User: A leucine sits between a methionine and an aspartate in one helix of this target, an acyl carrier protein from a flowering plant. I have a nanobody for that site, with both chains numbered sequentially.

Target: MQAARNAIRLLRSFPPPPPAALVWVPAGSRRVSSQASAAAVLLEKQEVTDRVLDLLRSCPFIDPSKVSPTANFKNDLQLDMLDNVQVMVAVEEEFAVEIPNSEADKISSAAHLIDYIAAHPQAK

Starting nanobody: EVQLVESGGGLVQTGDSLRLSCAASGSTSGISVWAWFRQAPGKQRELVARVDDYGNTRYADFAKVRFTISRDTAKQTVYLQMSSLRPEDTAVYYCAVAQGDSLYWGQGTQVTVSS

This is the structural model for those sequences.
Amino acid sequence: MQAARNAIRLLRSFPPPPPAALVWVPAGSRRVSSQASAAAVLLEKQEVTDRVLDLLRSCPFIDPSKVSPTANFKNDLQLDMLDNVQVMVAVEEEFAVEIPNSEADKISSAAHLIDYIAAHPQAK
Amino acid sequence: EVQLVESGGGLVQTGDSLRLSCAASGSTSGISVWAWFRQAPGKQRELVARVDDYGNTRYADFAKVRFTISRDTAKQTVYLQMSSLRPEDTAVYYCAVAQGDSLYWGQGTQVTVSS
Repeated sequence: MQAARNAIRLLRSFPPPPPAALVWVPAGSRRVSSQASAAAVLLEKQEVTDRVLDLLRSCPFIDPSKVSPTANFKNDLQLDMLDNVQVMVAVEEEFAVEIPNSEADKISSAAHLIDYIAAHPQAK
Repeated sequence: EVQLVESGGGLVQTGDSLRLSCAASGSTSGISVWAWFRQAPGKQRELVARVDDYGNTRYADFAKVRFTISRDTAKQTVYLQMSSLRPEDTAVYYCAVAQGDSLYWGQGTQVTVSS
């Protein structure tokens, strides 16, 4: 990945929790030598959910009390199409992905966004 | 169905002013929000300013003092007046409109601000 440094969310977690480098890998995982696509490690859906909800709650144009994993952007969060663009830009920064406009236009809820990111092979 | 054409970009000096224009054509009835976004090299596209069909505006923090969005509804045109330009304002500026559940983008106009 060229200079695409994962943008650190400096506003909320300046001192990050203990680094993931302490994560122990079970010995059984060595049995499967390198898999064909070493670059594709999907994020866990729960992690994506937590990060998406925190991101939505931090938006100044979103009422944090209305944020839920199923919130509809238009009906529940009262976002218009341009607010959606701003949300998608924040998502791209948070997960270090690029979301084409054609895909971003189709994402209308937190649930859809979570599923999109959780299935994205490049999301970090 | 909506086509957007930006114009007015160019090379200017620090401190200069510049006015961008974005003309909408095609099936333009029902446009509810007009906006300017910008994208600098290696950065994500970001909102500069928006105005809805009630006249309500919203500006990014960097734009609140120096930029003004306005519209000419008879001409289906939105403008961005930029003042006190700085090198960090160098970017491609994109017009966007929301119409119902559709979002349309222009091709962009380059603004370059030299020191």

How do they meet?

Expert: Every structure and binding change here comes from computation, not observation. The binder's Val33, Ala35, Phe37 and Leu103 surround that leucine, target Leu82. Its Arg50 forms salt bridges with target Asp80 and Asp83, and its Arg58 with Asp83. All replacements are in the binder.

User: In what direction, if any, would Val33 to Lys with Tyr54 to Asp move binding?

Expert: Upward, by prediction, making this the running best. In CDR1, Val33 touches only target Leu82; in a shifted pose, the longer Lys33 also reaches Asp80. Position 54, in CDR2, has no lasting contact either way. Added reach may help, but the replacements are not tested separately.

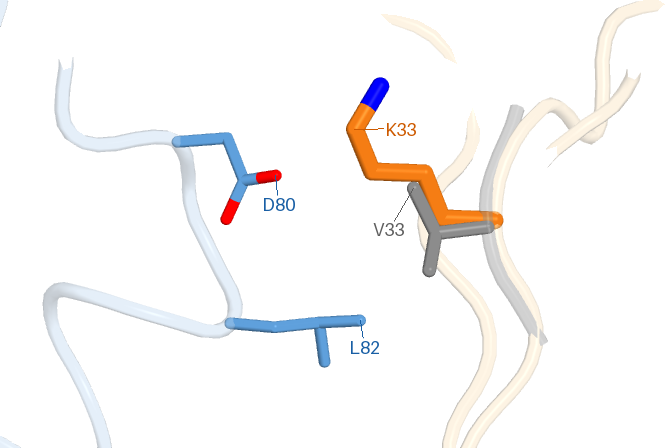
Val33 to Lys, with the old side chain gray, the new one orange and target Asp80 and Leu82 blue. Throughout, dashed lines are the polar contacts of just the one model drawn; the text follows the consensus of the predictions, so the two can differ.

User: Statement: Ser102 to Thr with Leu103 to Tyr would impair recognition. True?

Expert: True, predicted recognition is severely impaired, with no reliable pose. In CDR3, Ser102 has no stable contact, but Leu103 rests against target Leu82. Tyrosine may be too bulky for that hydrophobic contact.

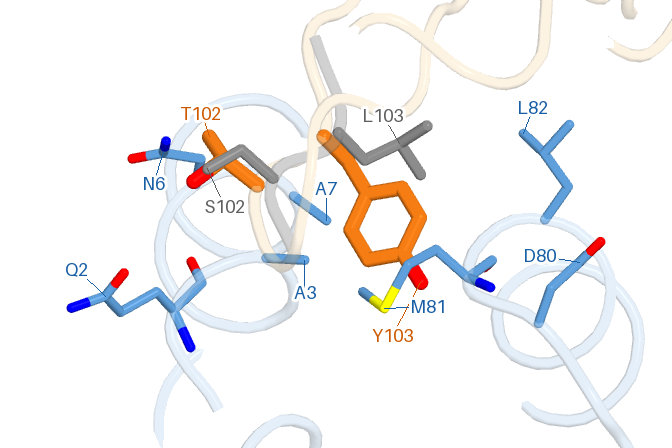
Leu103 to Tyr and Ser102 to Thr, with target Met81 and Leu82.

User: Does the variant with Arg50 to Val and Tyr104 to Ala bind less well than the running best?

Expert: Yes, far less well in the model, which cannot place it confidently. Arg50, in CDR2, bridges target Asp80 and Asp83 and touches Leu82. Valine has neither the charge nor the length for that, a likelier cause than losing CDR3's Tyr104, which lacks a regular partner.

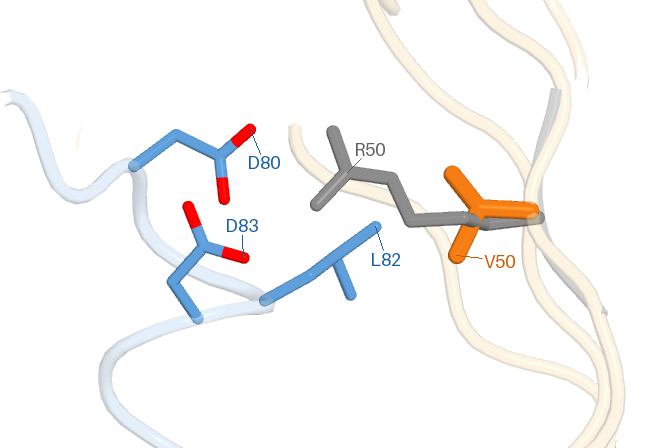
Arg50 to Val, with target Asp80, Leu82 and Asp83.

User: Describe the binding consequence of Gly100 to Arg with Leu103 to Phe.

Expert: Decline, predicted to be steep, with no dependable pose. Gly100 only grazes target Met81, and Leu103 meets Leu82. Both replacements add bulk to CDR3, and either could crowd it.

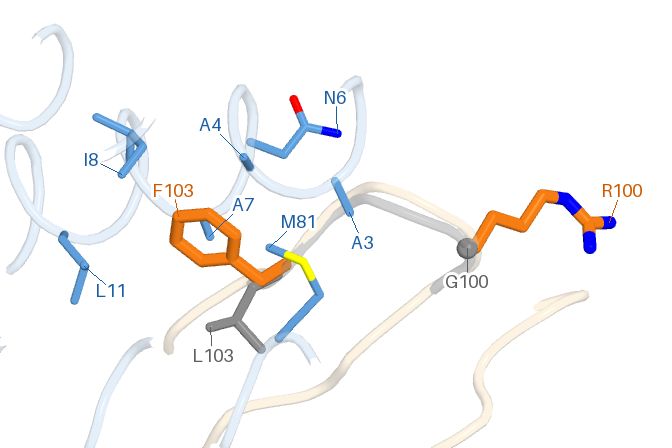
Leu103 to Phe and Gly100 to Arg, with target Leu11 and Met81.

User: Is Arg58 to Tyr with Tyr104 to Ile bad news for binding?

Expert: Yes, predicted binding falls. Arg58, in CDR2, touches target Phe61 and pairs with Asp83; neutral Tyr58 meets Pro60 instead. Position 104 stays out of steady contact. As the pose shifts, the binder's Lys33 picks up target Asp83, while its Arg50 trades Asp80 and Leu82 for Phe61 and a hydrogen bond to Gln86. The new contacts apparently fail to compensate.

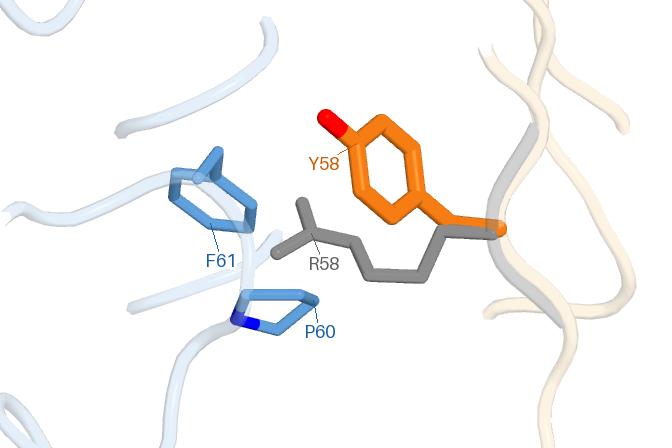
Arg58 to Tyr, with target Pro60 and Phe61.

User: Claim: the variant with Lys33 to Arg and Leu103 to Ala beats the running best. Agree or disagree?

Expert: Disagree; it is predicted to bind far worse, and its placement is uncertain. Both original residues touch target Leu82, and Lys33 also meets Asp80. Arginine keeps the charge, whereas alanine removes most of a hydrophobic side chain, so I suspect position 103.

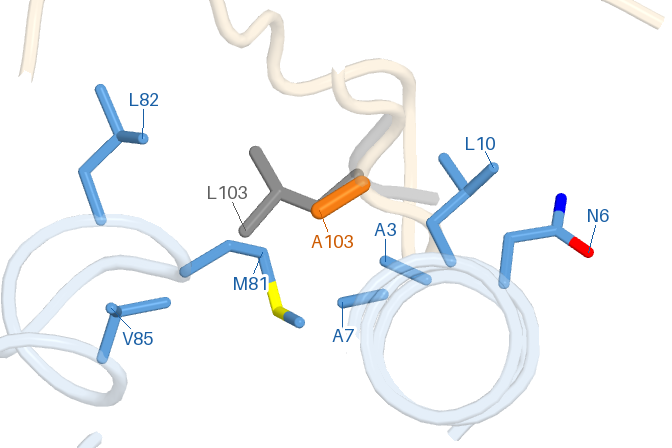
Leu103 to Ala, with target Met81, Leu82 and Val85.

User: Which way would Ser102 to Phe with Leu103 to Phe move binding?

Expert: Sharply downward in the prediction, leaving no trustworthy pose. Ser102 has no contact to lose, while Leu103 gives up its fit against target Leu82. Rigid rings may be poor substitutes here, however hydrophobic.

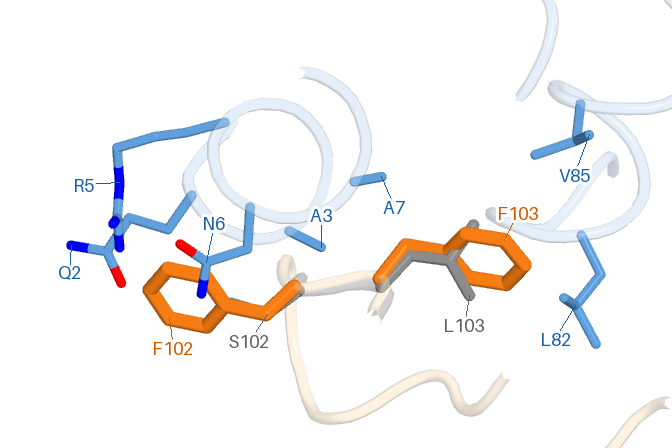
Leu103 to Phe and Ser102 to Phe, with target Leu82 and Val85.

User: Lys33 to Val with Asp101 to Phe would impair recognition. True?

Expert: True, and the predicted loss is large, with no credible pose. Lys33 touches target Asp80 and Leu82, but the starting design docks with valine there. That points toward Asp101 in CDR3, although its faint contact with target Met81 hardly explains the result.

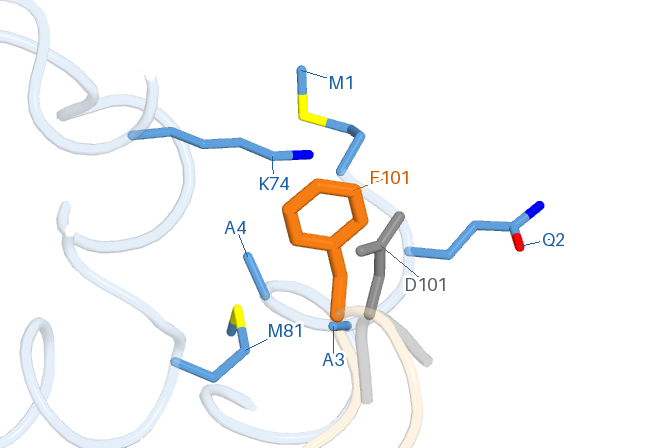
Asp101 to Phe, with target Lys74 and Met81.

User: Does Asp101 to Asn with Tyr104 to Asp bind less well than the running best?

Expert: Yes, much less well by prediction, and no pose is convincing. Asp101 merely brushes target Met81 and Tyr104 has no stable partner, so contacts offer little explanation. Moving a negative charge along CDR3 might alter the loop's shape.

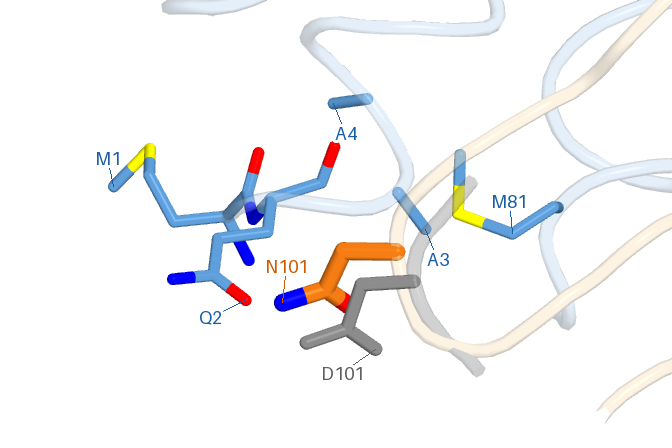
Asp101 to Asn, with target Met81 and the target's N-terminal residues.

User: A verdict on Asp101 to Ile with Ser102 to Asn?

Expert: Decline, a large computed one, without a reliable pose. The only contact at stake is Asp101's light touch on target Met81. The aspartate may instead support the loop, though the replacement at 102 could also be responsible.

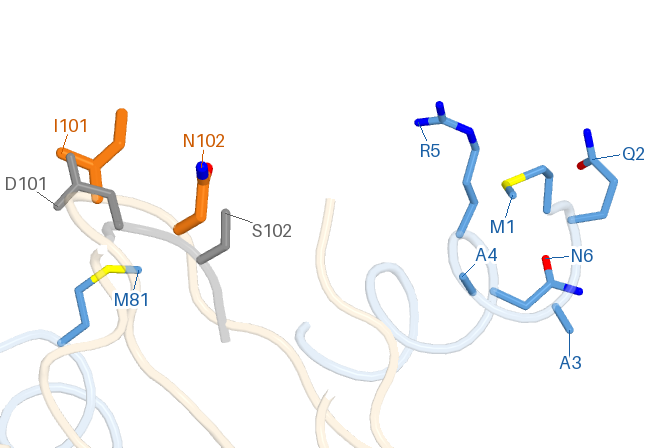
Asp101 to Ile and Ser102 to Asn, with target Met81 and the target's N-terminal residues.

User: Is Arg50 to His with Tyr104 to Leu bad news?

Expert: Yes, very bad news in the model, which settles on no clear pose. Histidine is shorter than arginine and mostly uncharged, so it probably cannot bridge target Asp80 and Asp83. Tyr104 has no steady contact to forfeit.

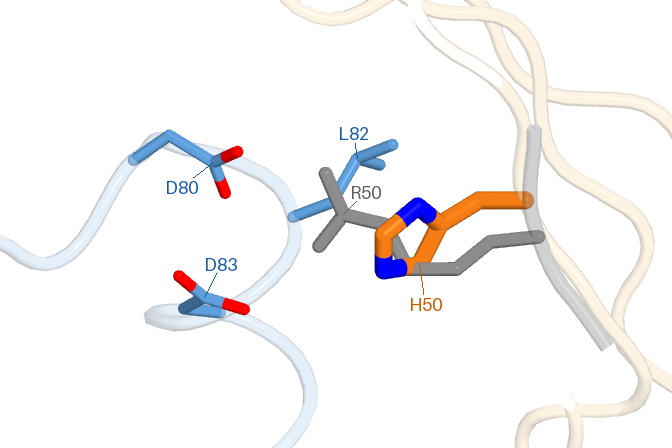
Arg50 to His, with target Asp80, Leu82 and Asp83.

User: Claim: Lys33 to Thr with Arg58 to Ser makes a better binder. Agree?

Expert: Disagree; predicted binding is far worse and the pose unresolved. Lys33 meets target Asp80 and Leu82, while Arg58 meets Phe61 and pairs with Asp83. Two short, neutral side chains replace them, and losing that salt bridge is a plausible cause.

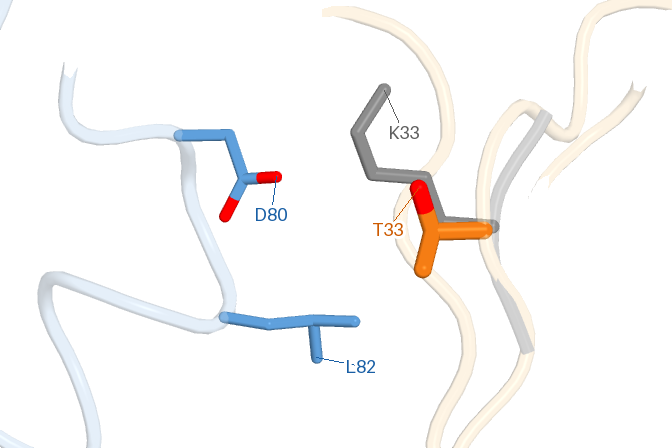
Lys33 to Thr, with target Asp80 and Leu82.

User: Where would Arg50 to Asn with Asp101 to Thr take binding?

Expert: Far downward, by prediction, with no secure placement. Asparagine can form hydrogen bonds, but cannot reproduce Arg50's salt bridges to target Asp80 and Asp83. Asp101, at the edge of target Met81, also changes, so the blame may be shared.

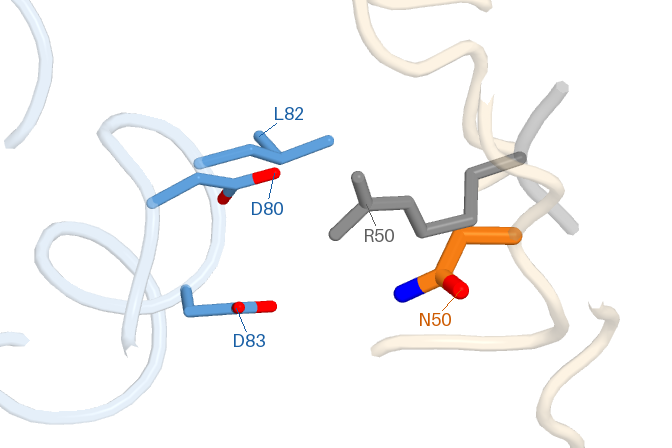
Arg50 to Asn, with target Asp80, Leu82 and Asp83.

User: Statement: Trp34 to Met with Ala98 to Ile would impair recognition. True?

Expert: Not true; predicted recognition improves, and this becomes the running best. Ala98, in CDR3, has no lasting contact in the preceding design, whereas Ile98 lies against target Asp80, Met81 and Leu82. The pose shifts, with the binder's Gln44 gaining target Glu93 and its Lys33 leaving Leu82. Isoleucine plausibly fills space that alanine leaves empty. Position 34, in CDR1, makes no steady contact before or after, but could contribute indirectly.

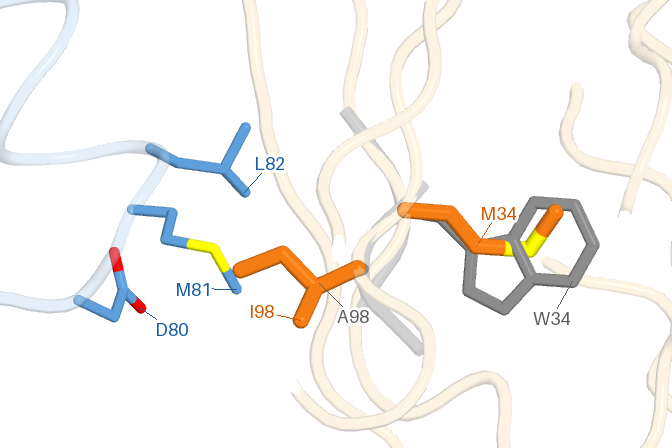
Ala98 to Ile and Trp34 to Met, with target Asp80, Met81 and Leu82.

User: Does Arg50 to Lys with Leu103 to Phe bind less well than this running best?

Expert: Yes, far less well in the prediction, with no dependable pose. Lysine keeps the charge but lacks arginine's broad, forked tip for engaging both target Asp80 and Asp83. Phenylalanine also displaces the leucine that now touches target Met81 and Leu82, so lysine cannot be judged alone.

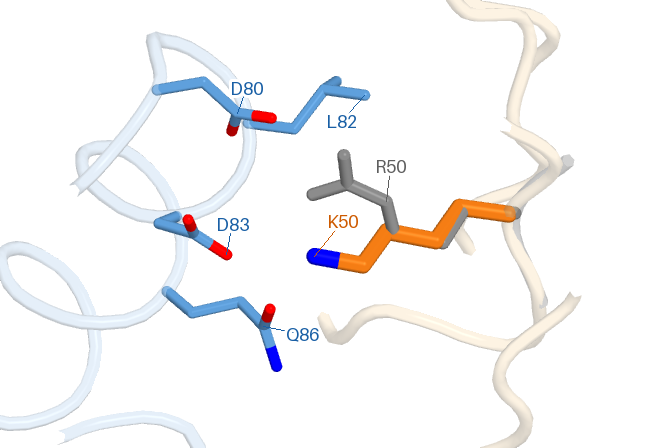
Arg50 to Lys, with target Asp80, Leu82, Asp83 and Gln86.

User: What follows from Gly100 to Asp with Leu103 to Met?

Expert: Decline, as modelled. Met103 keeps leucine's contacts with target Met81 and Leu82 and adds Val85, while Asp100 loses glycine's slight touch on Met81. In the shifted pose, the binder's Lys33 regains target Leu82 and its Ile98 loses Asp80. A wider reach at 103 does not ensure a better fit, though the new charge at 100 may be the problem.

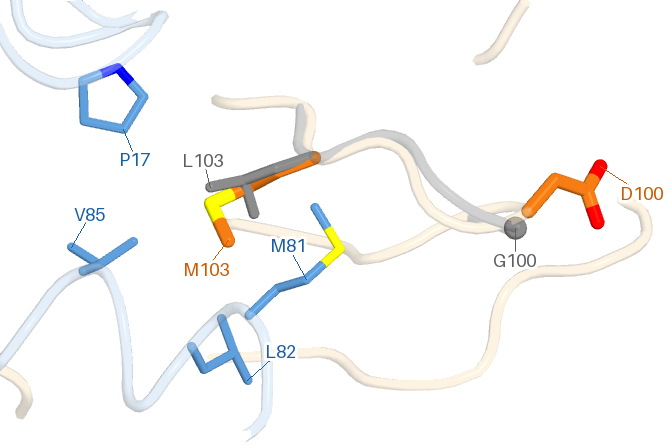
Leu103 to Met and Gly100 to Asp, with target Met81, Leu82 and Val85.

User: Is Lys33 to Val with Asp54 to Ala bad news?

Expert: No, it is predicted to be good news, and this is the new running best. Lys33 rests on target Asp80, whereas Val33 only skims Asp80 and Leu82; position 54 still has no regular partner. The pose shifts: the binder's Phe37 gains target Gln86 and its Gln44 hydrogen-bonds to Glu92, while its Ala35 and Arg50 leave Leu82. Lysine is thus dispensable in this background, and the gain may come from better seating of the framework.

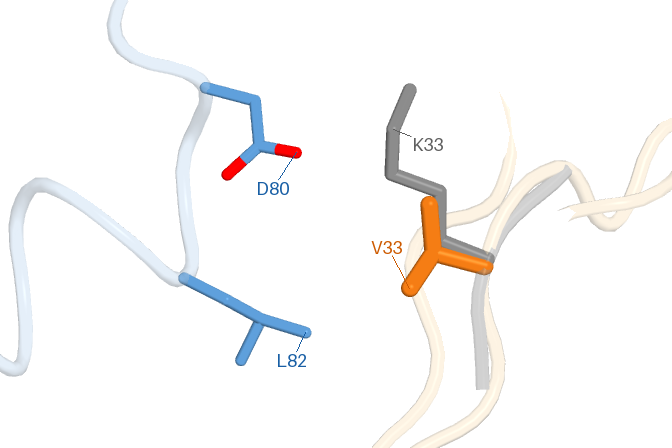
Lys33 to Val, with target Asp80 and Leu82.

User: Claim: Ser102 to Gln with Leu103 to Pro improves on the running best. Agree?

Expert: Disagree; computed binding is far worse, with no convincing pose. Ser102 only grazes target Met81, but Leu103 sits against both Met81 and Leu82. Proline shortens that reach and constrains the backbone, which could distort CDR3.

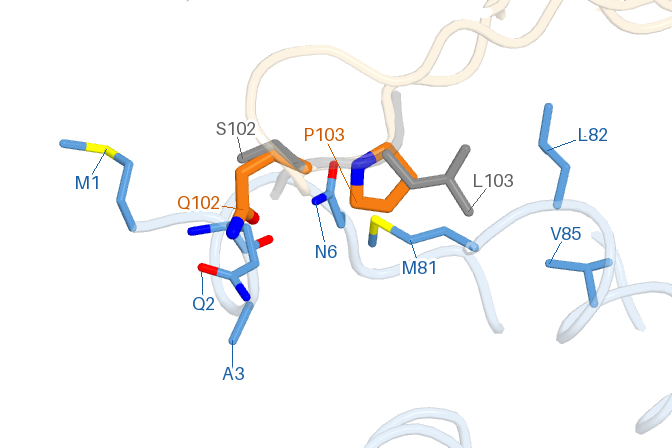
Leu103 to Pro and Ser102 to Gln, with target Met81, Leu82 and Val85.

User: In what direction would Leu103 to Ile with Tyr104 to Asp move binding?

Expert: Downward, by prediction. Ile103 still meets target Met81 and Leu82, and position 104 has no steady contact either way. The pose shifts, however, and the binder's Gln44 loses target Glu93. Either isoleucine's different branching or the new charge could be responsible.

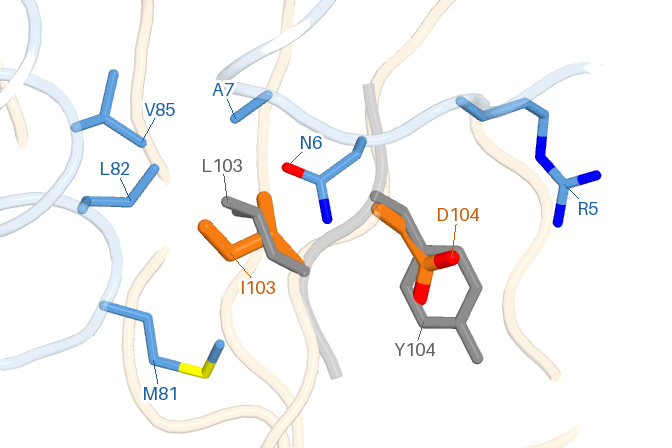
Leu103 to Ile and Tyr104 to Asp, with target Met81, Leu82 and Val85.

User: Which design comes out best overall?

Expert: The one carrying Met34, Ala54 and Ile98, with Val33 restored. It is predicted to bind far better than the start, with moderate confidence in the interface.

Its sequence: EVQLVESGGGLVQTGDSLRLSCAASGSTSGISVMAWFRQAPGKQRELVARVDDAGNTRYADFAKVRFTISRDTAKQTVYLQMSSLRPEDTAVYYCAVIQGDSLYWGQGTQVTVSS

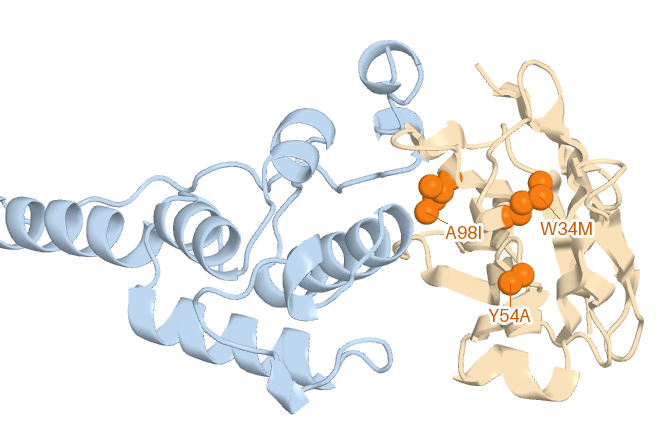
The whole final complex, with the target pale blue, the binder pale orange and side chains that differ from the start as orange spheres.

User: What does this target want from a binder?

Expert: The predictions favor hydrophobic cover for target Met81, Leu82 and Val85, supplied by the binder's Ile98, Leu103, Phe37 and Trp105. They also favor arginines at binder position 50, bridging target Asp80 and Asp83, and at 58, pairing with Asp83. The framework extends the interface, with Leu47 against target Gln86 and Gln44 against Val89, Glu92 and Glu93, though Arg45 lies close to the like-charged target Arg12.

They argue against replacing either arginine, or Asp101 despite its slight contact. At 103, variants with rings or alanine fare much worse, and even those with methionine or isoleucine fall short of leucine. Because every variant combines two replacements, these preferences for single positions remain inferences.